A nanobody against a GIY-YIG domain protein from Alteromonadaceae

The surface covered by this nanobody was a largely helical patch on a GIY-YIG domain-containing protein from Alteromonadaceae, where nonpolar side chains lay among charged and polar ones. Nothing was measured in a lab: every structure was computed, and each effect was judged by how a prediction model scored the interface.

Target sequence: MAKSITAKGGNTHQRNTNNHWYLYLVENKLGQIYTGITTDPLRRIAQHRGELAGGAKALKGKAPLSYRAIFEVENKSQAAKLECAVKRLSRQQKNAIISKGKLGERHCIKTQFQSKTA

Starting nanobody: QVQLVESGGGLVQAGGSLKVSCAASGRSISEYSVAWFRQAPGKEREFVSGINVFDFTKYADSVKGRFTISRDNTKNTVSLQMDSLKPEDTAVYYCAASRDLAKVSEDPSKYEYWGQGTQVTVSS

Predicted complex (target, then binder):
């Protein structure tokens, strides 16, 4: 009986009719910041790292990749609007979002998507 | 459609302080970049200050260090705290809103929604 693998991956509450949406900022090996949205930040960065299909071309070959910020967003429509707006911000403004850990009134939750085991 | 109403204007002595507020209705102020413009008699409307939906702010050089713009989404307002007022600050102050979430423009033509204005008079 393999109880050592009983840890549940990710979020334990199941989705109802709407997925949770996230806006994220990923830093590549060159220090460049990529803005995106997803329903599953763990899957999304695995895609960007080439561990799964479907990563962004802009991030191909630019590992290591790390999340610098993740923010929960109410729905897909709001996430898409915020993604467009954040992509238009200057690098300095994106750095301010990262250092303050805030996107407007939203607080960064990236630690919820980081493994505690090294 | 958002409607904007300014308030808080009045008569104040030079060196004094005043706070003007822009109340939004019909839509949440959180959906807009908001700017204050002012217009003195016989002059063109000029940019004073603005704030985007992420609370990044911009100020005209003539008011930097004296004026502070802020957004309160729970009260559905944007406010301009004006300190160290000068007679040159005398004007009708207008708030304006744009659907451009990120950019605060100094160009009045970029703003679709406008309030009616509130008079600020600074006496010597």
């Amino acid at each position: 009986m393999a109880k050592s693998i009983t840890a549940k991956g990710g979020n334990t509450h199941q989705r109802n009719t709407n997925n949770h949406w996230y806006l994220y900022l990923v830093e590549n090996k060159l220090g460049q910041i990529y803005t995106g949205i997803t329903t599953d930040p763990l899957r999304r960065i695995a895609q960007h790292r080439g561990e799964l299909a479907g990563g962004a071309k802009a991030l191909k070959g630019k590992a290591p990749l790390s999340y610098r910020a993740i923010f929960e967003v109410e729905n897909k429509s709001q996430a898409a609007k915020l993604e467009c707006a954040v992509k238009r911000l200057s690098r300095q403004q994106k750095n301010a979002i990262i250092s303050k850990g805030k996107l407007g009134e939203r607080h960064c939750i990236k630690t919820q998507f980081q493994s505690k085991t090294a | 459609q958002v409607q904007l109403v300014e308030s808080g204007g009045g008569l104040v002595q030079a060196g004094g302080s005043l706070k003007v507020s822009c109340a939004a209705s019909g839509r949440s102020i959180s959906e807009y970049s908001v700017a204050w413009f002012r217009q003195a008699p016989g002059k063109e409307r000029e940019f004073v200050s603005g704030i985007n939906v992420f609370d990044f702010t911009k100020y005209a050089d003539s008011v930097k260090g004296r004026f502070t713009i802020s957004r309160d989404n729970t009260k559905n307002t944007v406010s301009l705290q004006m300190d160290s007022l000068k007679p040159e600050d005398t004007a009708v102050y207008y708030c304006a809103a744009s659907r451009d979430l990120a950019k605060v423009s100094e160009d009045p033509s970029k703003y679709e929604y406008w309030g009616q204005g509130t008079q600020v008079t600074v006496s010597s």

Residues were numbered sequentially along each chain, without an antibody numbering scheme. In the starting model, the binder's CDR2 loop placed F54 against target L82, A85, V86, L89 and L103, and F56 against target L89, Q93, A96 and I97. From CDR3, D100 formed a salt bridge with target R88, while L101 and A102 rested on target A85. Framework residue N73 made a hydrogen bond to target E105. Each round was built on and compared with the best design so far, called the reference.

Round 1. The replacement F56W, in CDR2, was predicted to bind much more weakly. The phenylalanine had lain against target L89, Q93, A96 and I97, but with tryptophan the model could not place the nanobody reliably. Tryptophan is also aromatic, but its larger, fused ring system may have been too bulky for this site. The starting design remained the reference.

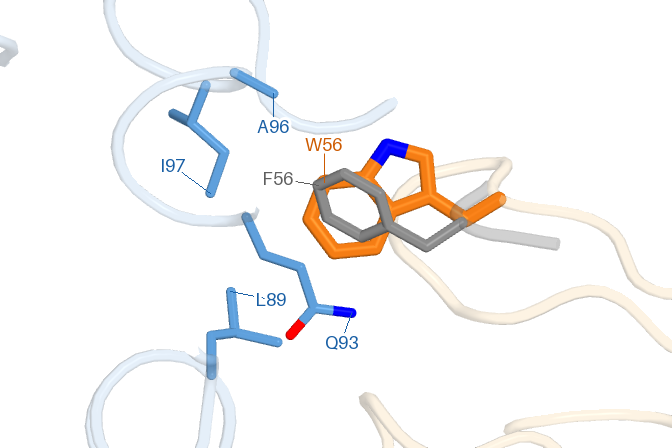
F56W beside target L89, Q93, A96 and I97, with the old side chain in gray, the new one in orange and the target's residues in blue. Throughout, dashed lines are the polar contacts of just the one model drawn; the description keeps to bonds found in a majority of the models.

Round 2. F54W, at the other CDR2 phenylalanine, was far inferior by the score. F54 had sat in a wholly nonpolar site formed by target L82, A85, V86, L89 and L103, and the variant gave no dependable binding pose. Since tryptophan keeps much of that hydrophobic character, its size or shape was the likelier problem. The replacement was dropped.

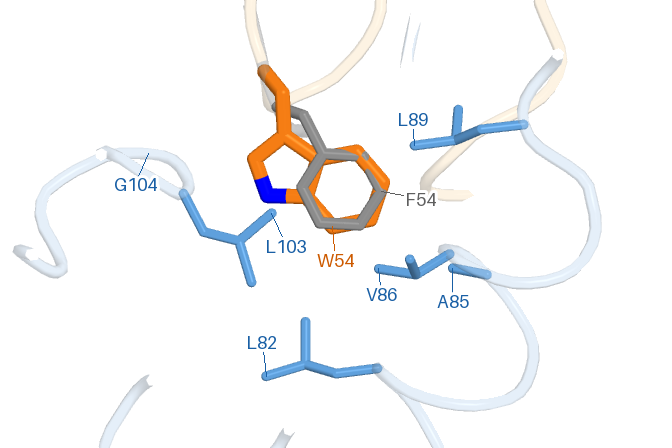
F54W among target L82, A85, V86, L89, L103 and G104.

Round 3. With D55G, between the two CDR2 phenylalanines, the nanobody was predicted to bind more tightly. Neither the aspartate nor the glycine made a lasting contact with the target, so contacts did not explain the gain. Glycine allows backbone angles that other residues strain to reach, and it may have helped the loop present F54 and F56. Removing a negative charge beside a nonpolar patch could also have helped. This design became the reference.

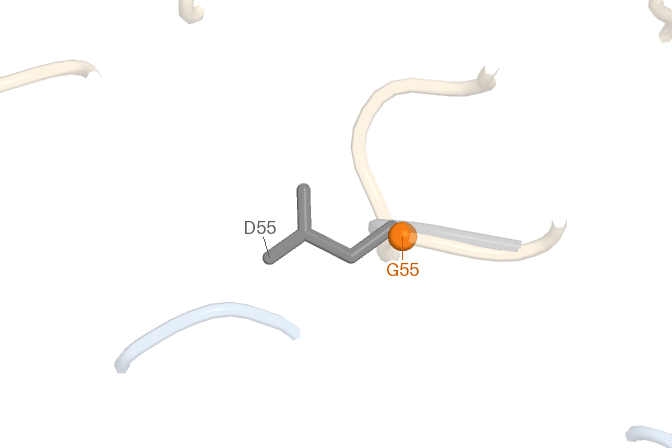
D55G, with no target residue near enough to be drawn.

Round 4. D100P and K103A, made together in CDR3, were far inferior by the score. Binder D100 had formed the salt bridge with target R88, and binder K103 had only grazed the same arginine. After the replacements, the model settled on no reliable complex. Proline removed the negative charge and would also have constrained the loop's backbone, but its effect could not be separated from that of the alanine. Neither was kept.

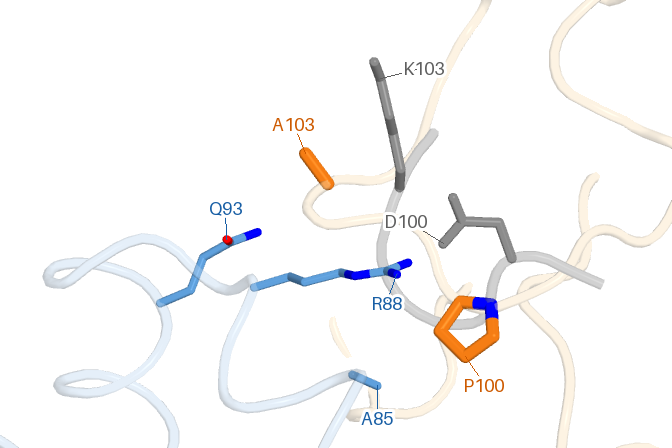
D100P and K103A near target A85, R88 and Q93.

Round 5. The paired CDR2 replacements F54M and F56M gave much weaker predicted binding. The two rings had covered the nonpolar stretch that included target L82, V86, L89, I97 and L103, and without them the nanobody's placement became uncertain. Methionine is hydrophobic but slender and flexible, so it may have been a poor substitute for a flat, rigid ring. The round did not show how the loss was shared between the positions, and the reference stood.

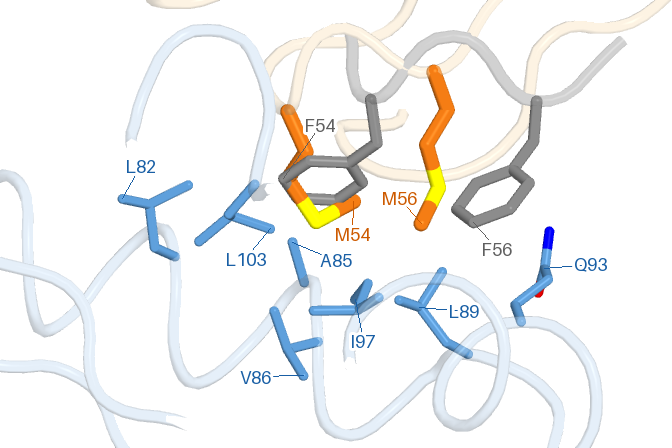
F54M and F56M with target L82, A85, V86, L89, Q93, I97 and L103.

Round 6. D100S, in CDR3, was inferior by the score. The aspartate's salt bridge to target R88 disappeared, and the serine found no consistent contact in its place. Serine can form hydrogen bonds, but it is shorter and uncharged. The result suggested that the charge pair contributed to the interface, and D100 was retained.

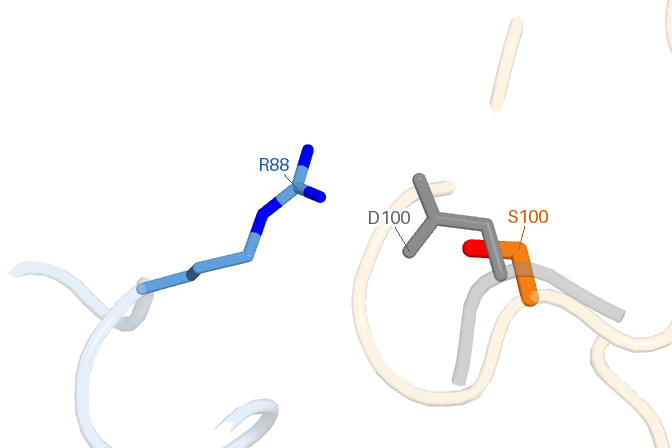
D100S and target R88.

Round 7. The CDR3 replacement L101M was predicted to bind more tightly. In the reference, the leucine had packed against target K81 and A85, whereas the methionine only brushed target L82 and A85. These lighter contacts did not account for the improvement. An unbranched, flexible side chain may simply have been easier to accommodate beside the helix. M101 joined G55 in the new reference.

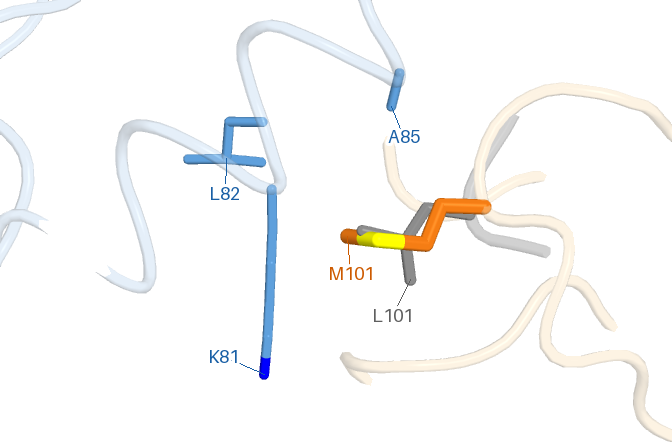
L101M alongside target K81, L82 and A85.

Round 8. D100S, now made in the CDR3 loop carrying M101, was predicted to bind more weakly. Once more the salt bridge to target R88 was lost and the serine held no regular contact. Binder M101 gained packing against target K81, but this evidently did not compensate. The same outcome in two backgrounds strengthened the case for an acidic residue opposite R88, and the reference was unchanged.

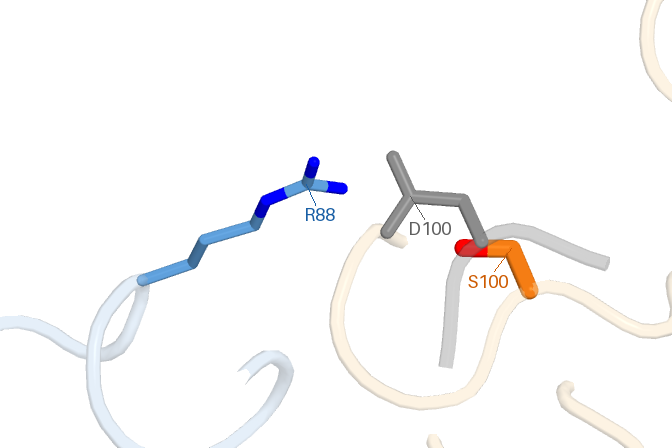
D100S opposite target R88.

Round 9. E31N in CDR1, together with P108E in CDR3, was superior by the score. E31 had made no persistent contact, while the new asparagine formed a hydrogen bond to target Q78, a natural pairing of two amides. Position 108 stayed clear of the target both before and after.

The framework contacts shifted too. Binder N73 gained a backbone hydrogen bond and packing with target E105, and binder D72 came close to that same glutamate, a meeting of like charges that would ordinarily be unfavorable. The bond to Q78 was a plausible source of the gain, but neither replacement was tried alone. Both were carried into the new reference.

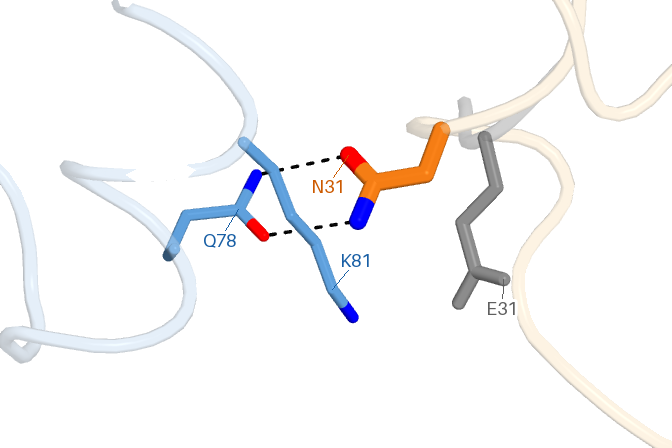
E31N near target Q78 and K81.

Round 10. F56Y, in CDR2, was predicted to bind far more weakly. Of the phenylalanine's partners, target L89, Q93, A96 and I97, the tyrosine kept only the polar Q93. Binder M101 picked up packing on target A85, but N73 lost its backbone hydrogen bond to target E105, and D72 moved away from that residue. Tyrosine adds only a hydroxyl, which may have been too polar or too long for the site. Together with the tryptophan result, this suggested little tolerance for additions to the ring. F56 stayed.

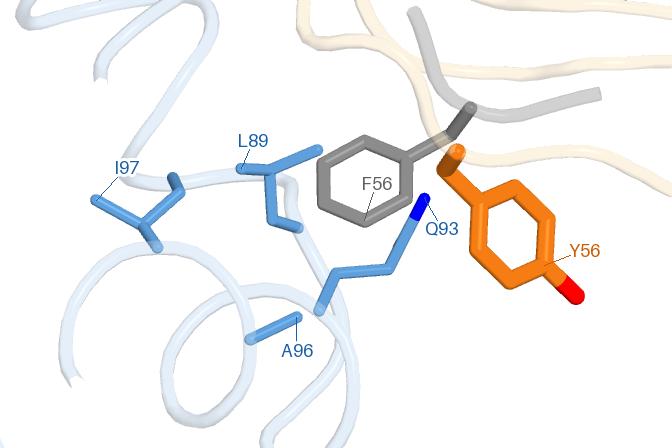
F56Y with target L89, Q93, A96 and I97.

Round 11. Combining V53T and F56L in CDR2 gave a design far inferior by the score. V53 had made only glancing contact with target L82 and G104, while F56 had occupied its usual site around target L89 and I97. No trustworthy pose emerged for the variant. Leucine offers less surface than phenylalanine, which could explain the loss, but the more polar threonine might also have disturbed the loop. Both were discarded.

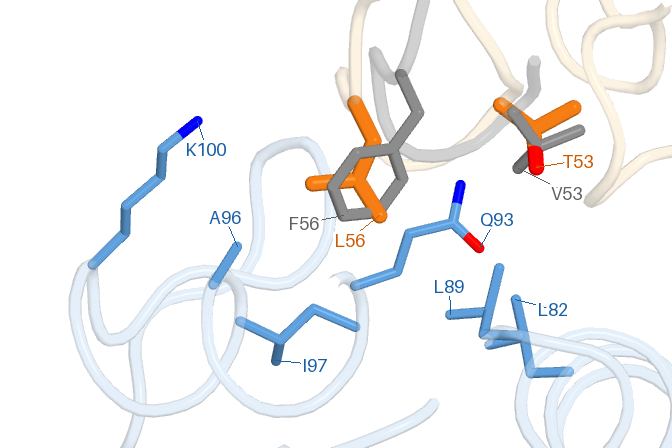
V53T and F56L near target L82, L89, Q93, A96, I97 and K100.

Round 12. N31L, in CDR1, lowered the predicted affinity. The hydrogen bond to target Q78 gave way to a faint touch, as leucine has roughly the size of asparagine but no polar group. Binder N73 also lost its backbone hydrogen bond and packing with target E105, and D72 drew away from it. This supported a role for the amide at position 31, perhaps partly in setting how the nanobody sat on the target. N31 was kept.

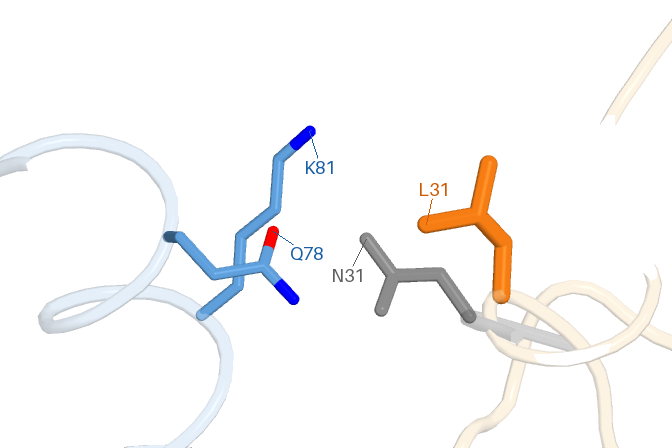
N31L beside target Q78 and K81.

Round 13. By the score, the CDR2 replacement F54R was far inferior. The ring's packing on target L82, A85, V86, L89 and L103 was gone, with no reliable pose to take its place. Arginine would have brought a charge into a site lined with hydrocarbon side chains, where shedding water is costly. The reference held.

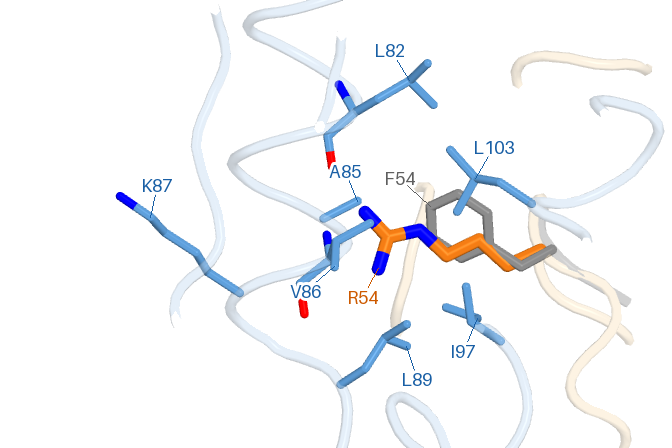
F54R laid onto the earlier design's pose, with target L82, A85, V86, K87, L89, I97 and L103.

Round 14. F54M, this time alone in CDR2, was predicted to bind much more weakly. The methionine still lay against target A85, V86, L89 and L103, and its backbone formed a hydrogen bond with that of target G104, but the packing on target L82 was lost. Keeping most of the same neighbors was thus not enough, probably because a thin chain filled the site less well than a ring. This replacement alone could have accounted for a large loss in round 5, and it was not adopted.

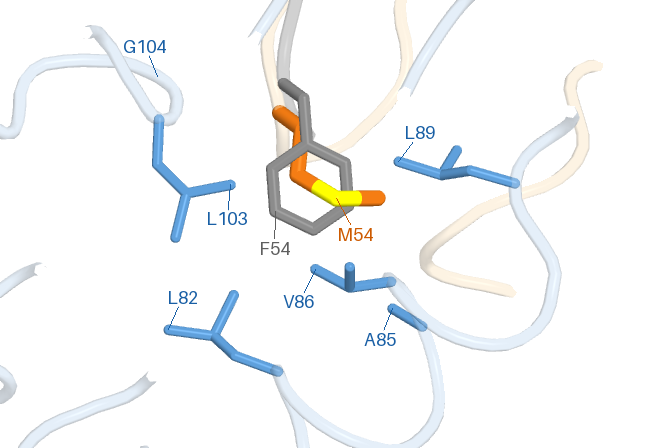
F54M among target L82, A85, V86, L89, L103 and G104.

Round 15. V53L with F54G, both in CDR2, was far inferior by the score. V53 had skimmed target L82 and G104, and F54 had filled the adjacent nonpolar site. The variant could not be positioned with any confidence. Glycine removed the side chain altogether, and a larger neighbor evidently did not make up for it, although the leucine's own effect remained unknown. Neither replacement went forward.

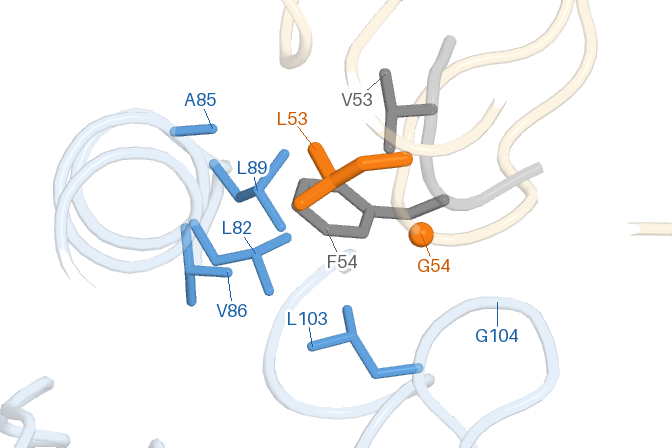
V53L and F54G with target L82, A85, V86, L89, L103 and G104.

Round 16. Predicted binding was much weaker with F54L in CDR2. The leucine kept packing on target L89 and L103 but lost L82, A85 and V86, the helical side of the site. As with methionine, hydrophobicity alone seemed insufficient without the ring's reach and shape. The reference was retained.

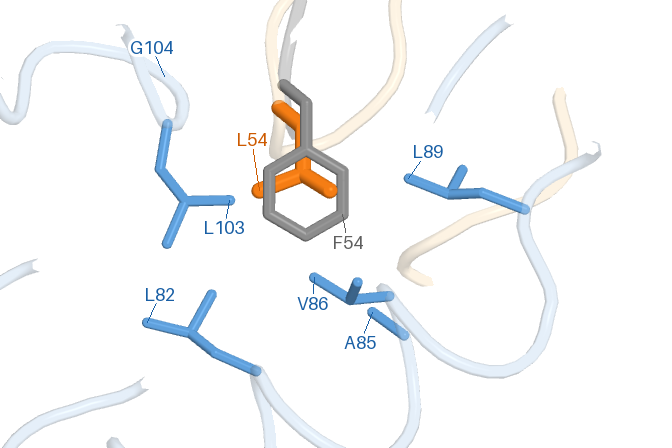
F54L among target L82, A85, V86, L89, L103 and G104.

The best design overall was the reference from round 9, carrying E31N, D55G, L101M and P108E. It was far superior to the starting nanobody by the score, and its interface was modelled with confidence.

Final nanobody: QVQLVESGGGLVQAGGSLKVSCAASGRSISNYSVAWFRQAPGKEREFVSGINVFGFTKYADSVKGRFTISRDNTKNTVSLQMDSLKPEDTAVYYCAASRDMAKVSEDESKYEYWGQGTQVTVSS

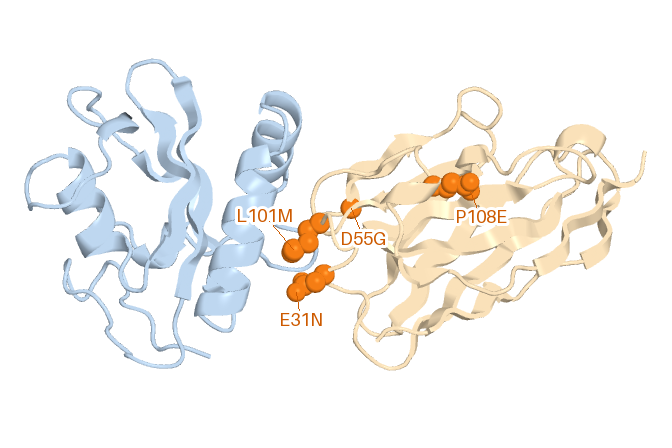
The whole final complex, with the target in pale blue, the binder in pale orange and the side chains that differ from the start as orange spheres.

Above all, the predictions favored phenylalanine at binder positions 54 and 56, covering the target's nonpolar patch from L82 and V86 across L89 to I97 and L103. At 54, larger, aliphatic and charged side chains all fared far worse. At 56, so did tryptophan and tyrosine, while methionine and leucine were tried only in pairs that also lost heavily. Between the rings, glycine was preferred to aspartate at 55.

Around this core, the predictions favored aspartate at binder position 100 to pair with target R88, and asparagine at 31 to hydrogen bond with target Q78. Methionine was preferred to leucine at 101, where it lay against target K81 in the final model. A102 on target A85 and N73 on target E105 added contacts but were never varied, and the value of binder E108 was not isolated. The changes to avoid, according to these models, were altering either ring, removing the charge opposite R88, and replacing the amide opposite Q78 with a nonpolar side chain.